Scientist: The target is a DUF305 domain-containing protein from Azospirillum: MMQGQGMHQGQRAQNMPKDPASRAYMQSMQKMNRDMRSKRMIGDADADFARMMAAHHQGAIDMAHIELQYGKDPDLKAMAQKMIDDQTKEVQQLQDWMKQHPAKQAAK

The starting minibinder is: MTTAELLRRIWDSGRREDREFLEMLERRRGADGIDEVIRQFEEFRREHDEWFARLYRRLEEEERNS

In silico complex, binder last:
Amino acid sequence: MMQGQGMHQGQRAQNMPKDPASRAYMQSMQKMNRDMRSKRMIGDADADFARMMAAHHQGAIDMAHIELQYGKDPDLKAMAQKMIDDQTKEVQQLQDWMKQHPAKQAAK
Amino acid sequence: MTTAELLRRIWDSGRREDREFLEMLERRRGADGIDEVIRQFEEFRREHDEWFARLYRRLEEEERNS
């Protein structure tokens, strides 16, 4: 009965990769999906997009770190590092935009 | 930079990120579970594709009308 914590995990454990990198990618996508789905639509399309894309970009950054940790291909690792650098700046741009545009209804 | 220009660049960047991520995953073909990782990522994109496409059309309309 204490395995009740694992009922959803039991299903996921059967689908979870045993390869550490693949498992990390799967977990990261699941987190990103939850983060994006948890965003409640407030009716401001620009703000809703900015919140969703910030979560998407953070997920991409997380996955790029997984490639740096487990990857062996120098070209893919260089791509992953550039992705981190670029997406971090874009997340900051989105955060700054949201501070200057507090979620407002019927903008324009 | 206008709001429309920023959000368009962010959207284009996200599409490129998705392609680069799929390339990273394809390099792992043969690894346990990688096909399922790819399937889930593509399903996630499909579920949200209509939502993003609608927002993109709205950004184009705002650009024309601004």

Structures and outcomes here are computed, with each swap's effect inferred from a predicted interface and not from measurement.

The first round is E23->Q, where the binder's glutamate rests against target L76. What happens?

Colleague: The swap is predicted to be harmless. Glutamine only grazes target M79, suggesting that the charge here matters little. The starting design remains the parent sequence, the best so far, on which the next swap is made.

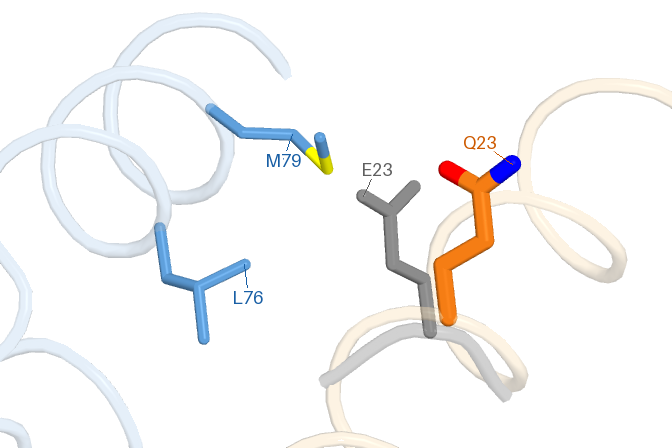
Binder swap E23->Q near target L76 and M79, with the old side chain gray, the new one orange and target residues blue. Only one of the repeated predictions is pictured each time, with dashes for its possible hydrogen bonds; the text follows the consensus of the predictions, so the two can differ.

Scientist: Next is E17->L + I34->H + E47->Y. Binder E17 hydrogen-bonds to target H57 and Q87, I34 brushes target S22, and E47 forms a salt bridge with target R37.

Colleague: Together they are predicted to be neutral, so none is kept. L17 lies against target A60, M83 and Q87, H34 hydrogen-bonds to target S22, and Y47 leans on target R37. The new contacts may offset the lost polar ones.

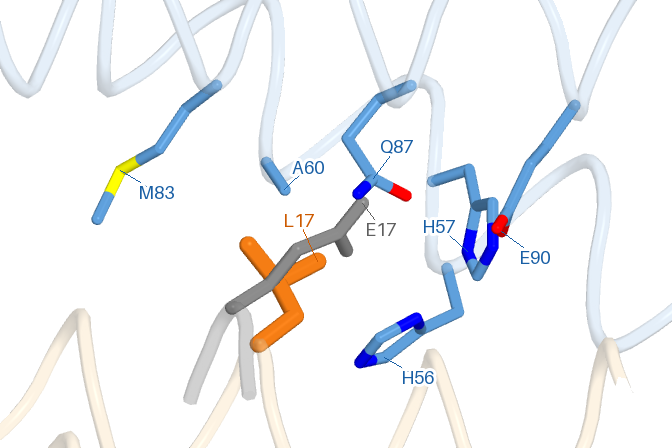
E17->L among target H57, A60, M83, Q87 and E90.

Scientist: What about L7->I + R28->I + E36->F? Binder L7 touches target D46 and F49, R28 meets target Y25, and E36 meets target M26.

Colleague: That combination is predicted to be harmful and is dropped. I7 keeps only target F49, I28 scarcely reaches the target, and F36 stays on target M26. Looser packing along the binder's first helix could be responsible, but no single swap can be blamed from this round.

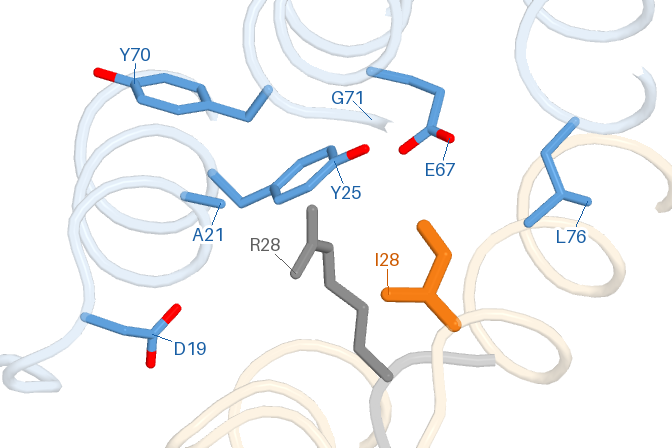
R28->I near target Y25, E67 and L76.

Scientist: Now L6->T + E17->I + M24->Y. Binder L6 touches target Q93 and W97, E17 bonds to target H57 and Q87, and M24 nestles among target E67, M79, A80 and M83.

Colleague: These are predicted to be severely damaging, and the parent sequence stays. The binder cannot be placed reliably, so there are no new contacts to read. Lost hydrophobic packing at position 6, crowding at 24, or two beta-branched residues straining the helix might each contribute.

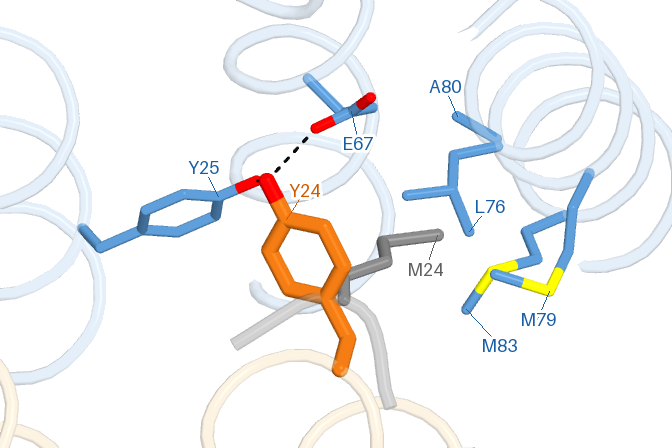
M24->Y among target E67, M79, A80 and M83.

Scientist: Binder F21 sits against target Y25 and M63. How does F21->Y fare?

Colleague: It is predicted to be tolerated, without earning a place. Tyrosine keeps both contacts, so the extra hydroxyl seems to fit while adding little.

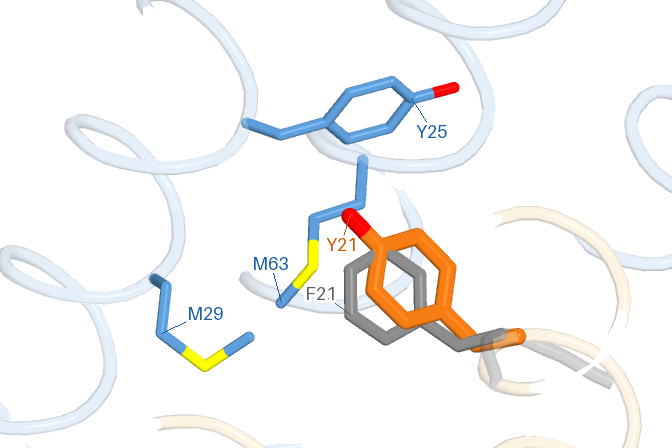
F21->Y beside target Y25, M29 and M63.

Scientist: In the binder's second helix, L55 contacts target A45 and F49. What does L55->K do?

Colleague: Lysine is predicted to be very harmful and is discarded. No dependable bound arrangement emerges. A likely explanation is that a charged group is costly to bury against this nonpolar patch, which leucine suits well.

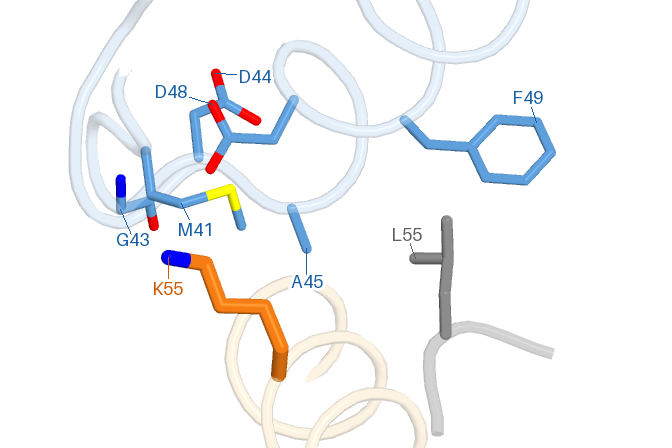
L55->K, laid onto the earlier design's pose, near target M41, A45, D48 and F49.

Scientist: And W11->H? The binder's tryptophan also leans on target F49.

Colleague: This one is predicted to be harmless, leaving the parent sequence as it is. Histidine still reaches target F49, so a smaller ring appears sufficient.

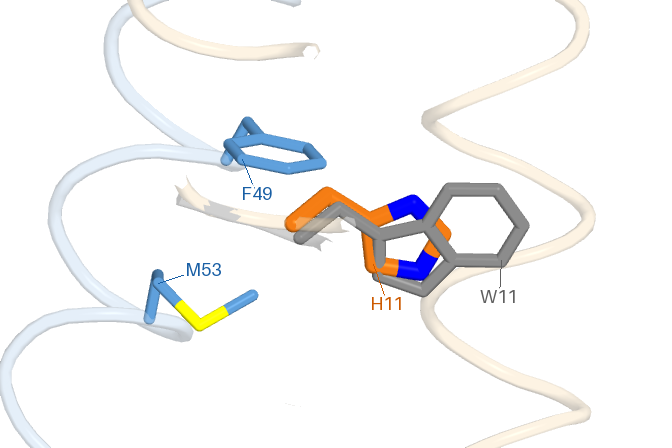
W11->H beside target F49 and M53.

Scientist: Then comes F44->D, replacing a binder ring that lies across target M32, N33 and M36.

Colleague: It is predicted to be highly advantageous, and D44 enters the parent sequence. Aspartate hydrogen-bonds to target N33, while binder H48 now settles against target M36. The bulky ring may have kept the helix from seating well. Even between methionines, a small polar residue can be the better fit when it has a partner.

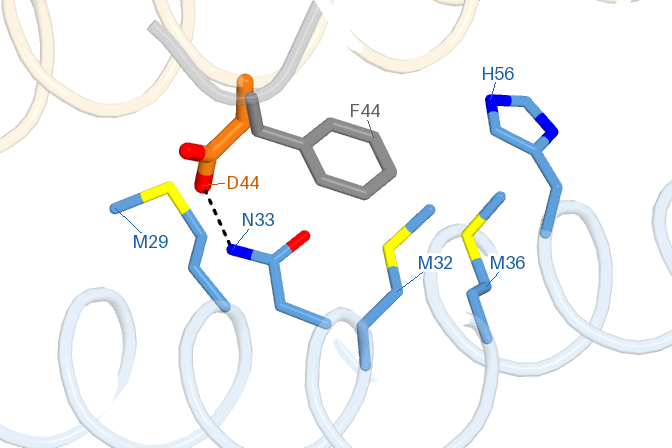
F44->D near target M32, N33 and M36.

Scientist: With D44 in place, binder L59 touches target D46. What follows from L59->I?

Colleague: The swap is predicted to be helpful and is carried forward. Isoleucine contacts target A45 and F49 as well as D46, and binder R58 picks up target A45. The two side chains are the same size, so shape probably explains the gain.

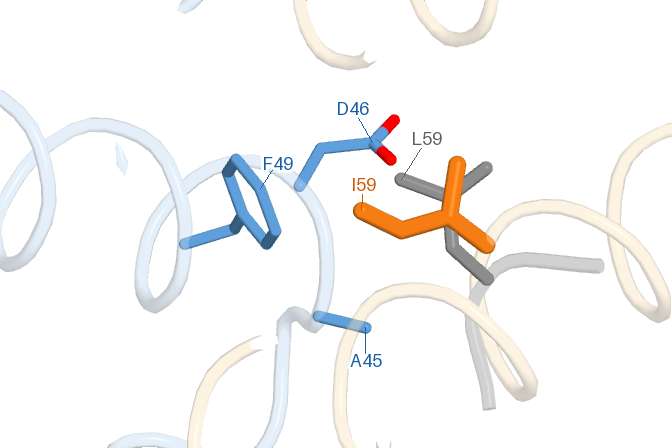
L59->I beside target A45, D46 and F49.

Scientist: How about L7->I alone? In the current parent sequence, that leucine rests on target F49.

Colleague: Here isoleucine is predicted to be strongly damaging, so leucine stays. I7 touches target D46 and F49, while binder Y56 loses target F49. Those contacts don't readily explain so large an effect, though branching nearer the backbone might disturb how the two helices close around that ring.

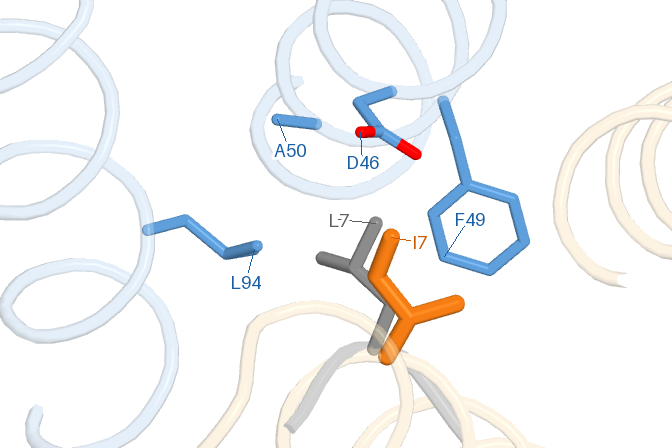
L7->I near target D46, F49, A50 and L94.

Scientist: The next round is L6->F + F21->I + W51->I. Binder L6 touches target W97, F21 meets target Y25, M63 and M83, and W51 covers target M36, R37 and M52.

Colleague: The set is predicted to be advantageous, and all three join the parent sequence. F6 spans target Q93, L94 and W97, I21 fits against target A60, M63 and M83, and I51 keeps only target M52. Binder S13 also gains a hydrogen bond to target Q87. Redistributing bulk may seat the binder better, but the credit belongs to the group.

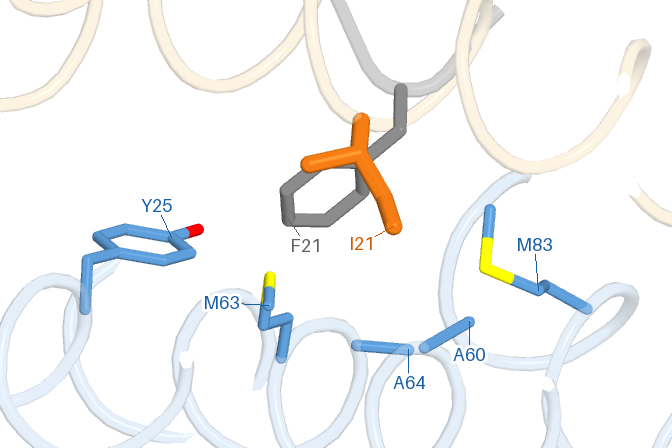
F21->I among target Y25, A60, M63 and M83.

Scientist: Binder S13 now hydrogen-bonds to target Q87 and E90. What does S13->T change?

Colleague: Threonine is predicted to be neutral and isn't adopted. It keeps the bond to target E90 and presses on target H57, perhaps compensating for the bond it loses.

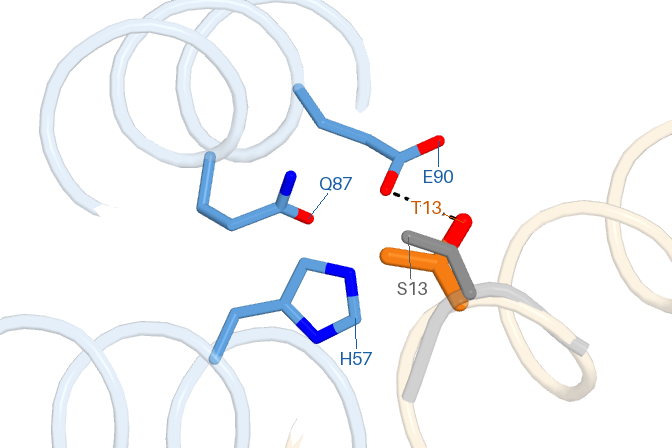
S13->T beside target H57, Q87 and E90.

Scientist: And V37->N, where the binder's valine contacts target S22, M26 and M29?

Colleague: That is predicted to be tolerated, with valine staying. Asparagine retains target S22 and M29, which suggests the position needn't be strictly hydrophobic.

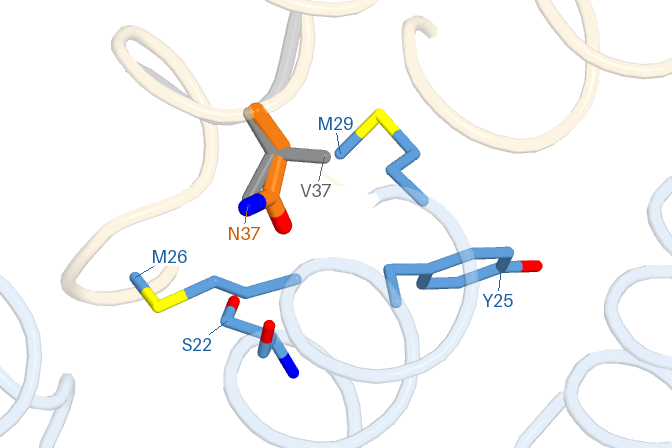
V37->N near target S22, M26 and M29.

Scientist: Binder E17 bonds to target H57, touches target A60 and Q87, and lies near the like charge of target E90. What about E17->S?

Colleague: It is predicted to be harmless, and the parent sequence is unchanged. Serine touches only target M83. Relief from charge repulsion may balance the lost contacts, or the position may simply contribute little.

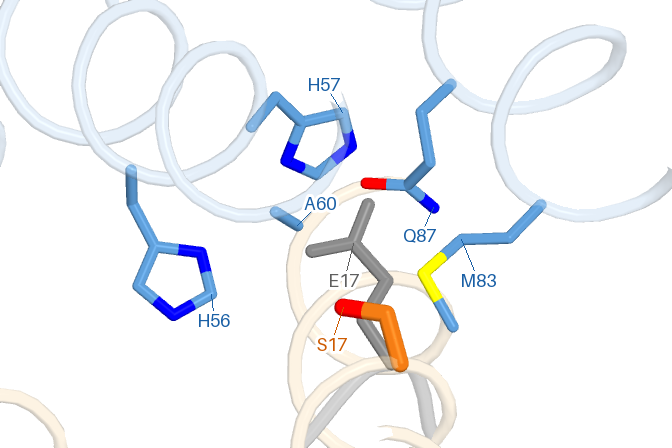
E17->S near target H57, A60, M83 and Q87.

Scientist: F52->L alters a binder residue surrounded by target M36, F49, M52 and M53. How does it do?

Colleague: Leucine is predicted to be tolerated, though it isn't kept. It loses target M36 but holds the other three, so hydrophobic bulk seems to matter more than aromaticity.

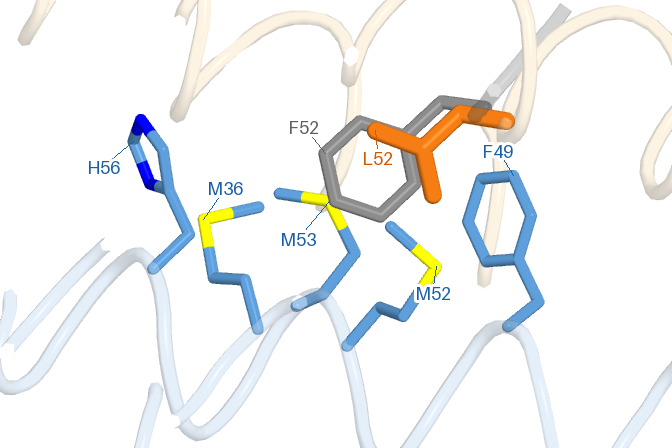
F52->L among target M36, F49, M52 and M53.

Scientist: Binder I51 touches just target M52. What is the result of I51->L?

Colleague: The swap is predicted to be neutral, so isoleucine remains. Leucine also reaches target M41, but that contact apparently adds little.

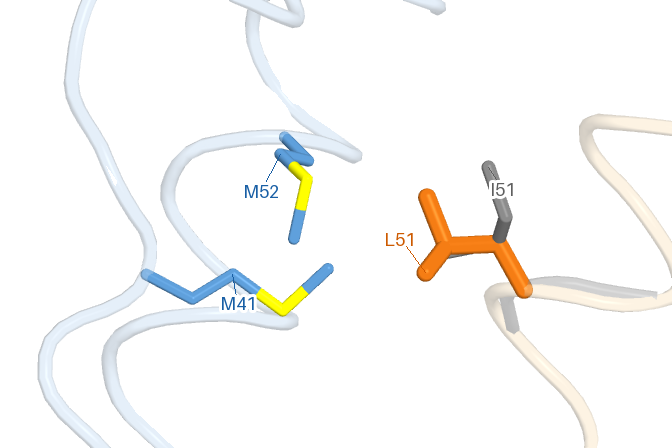
I51->L beside target M41 and M52.

Scientist: Now R28->F. The binder's arginine forms a salt bridge with target D19 and rests on target A21.

Colleague: Phenylalanine is predicted to be harmless, with no gain to carry forward. It lies against target A21, Y25 and Y70, so aromatic packing plausibly stands in for the salt bridge.

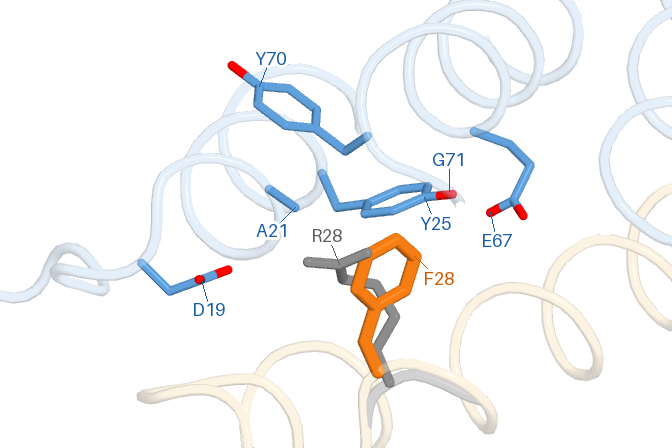
R28->F near target D19, A21, Y25 and Y70.

Scientist: Back at binder I51, with its contact to target M52, what does I51->Y do?

Colleague: Tyrosine is predicted to be tolerated, and the parent sequence holds. Like leucine, it touches target M41 and M52. The site seems to accept several shapes without preferring one.

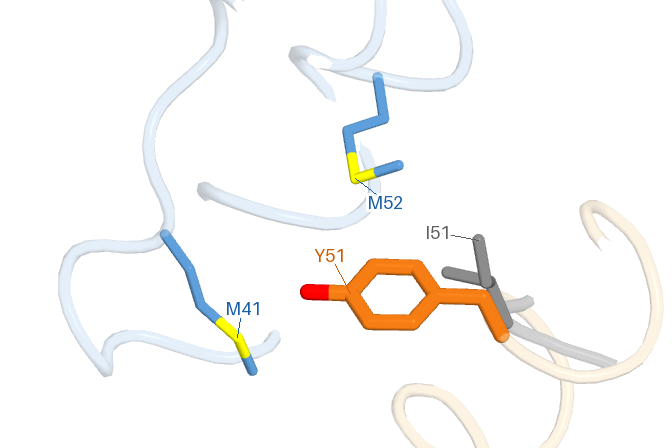
I51->Y beside target M41 and M52.

Scientist: And E17->L by itself, replacing the binder glutamate that bonds to target H57 and touches target A60 and Q87?

Colleague: It is predicted to be neutral and is left out. Leucine spreads over target H56, H57, A60, M83 and Q87 but gives up the hydrogen bond. Since glutamate, serine and leucine fare alike, this position probably demands no particular chemistry.

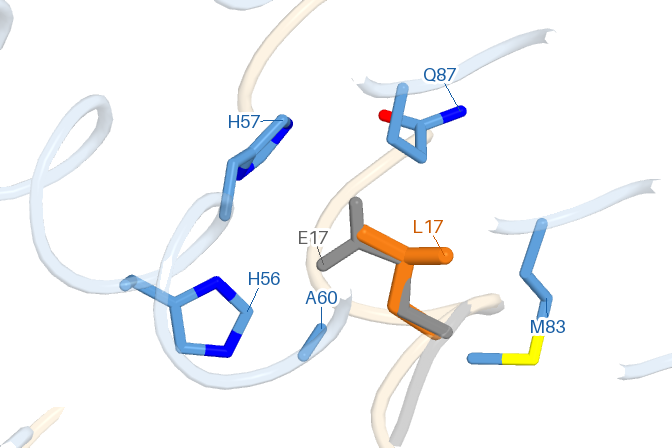
E17->L among target H56, H57, A60, M83 and Q87.

Scientist: Which design comes out best overall?

Colleague: The one carrying L6->F + F21->I + F44->D + W51->I + L59->I, swaps that together are predicted to be highly advantageous over the start: MTTAEFLRRIWDSGRREDREILEMLERRRGADGIDEVIRQFEEDRREHDEIFARLYRRIEEEERNS

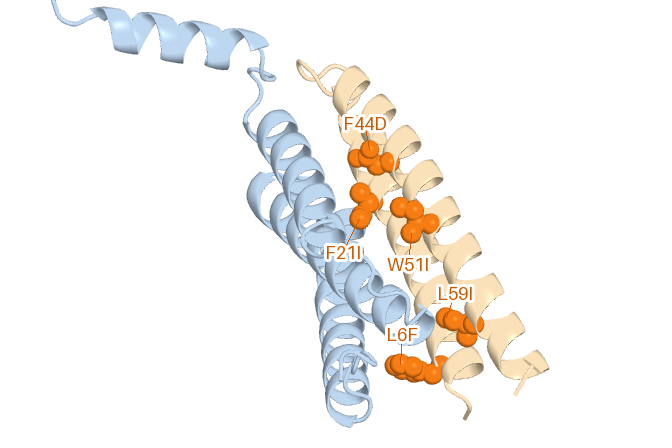
The final complex, with the target pale blue, the binder pale orange and side chains that differ from the start as orange spheres.

Scientist: So what does this target want from a binder?

Colleague: The predictions favor two helices that enclose target F49 and its neighbors in hydrophobic side chains, at binder positions 7, 52, 55 and 59. Shape matters there, with leucine preferred at 7 and isoleucine at 59, while 52 accepts phenylalanine or leucine. At binder position 44, they favor a small aspartate that can hydrogen-bond to target N33. Phenylalanine at 6 with isoleucines at 21 and 51 is favored as a set.

The modelled interface also rests on binder I10 against target M53 and L94, binder M24 against target M79 and A80, and hydrogen bonds from binder S13 to target E90 and binder D18 to target H56. Binder positions 11, 17, 23, 28 and 37 each accept some change, and added contacts alone don't ensure a gain.

The predictions argue against lysine at 55, isoleucine at 7, a return to phenylalanine at 44, and the combination L6->T + E17->I + M24->Y.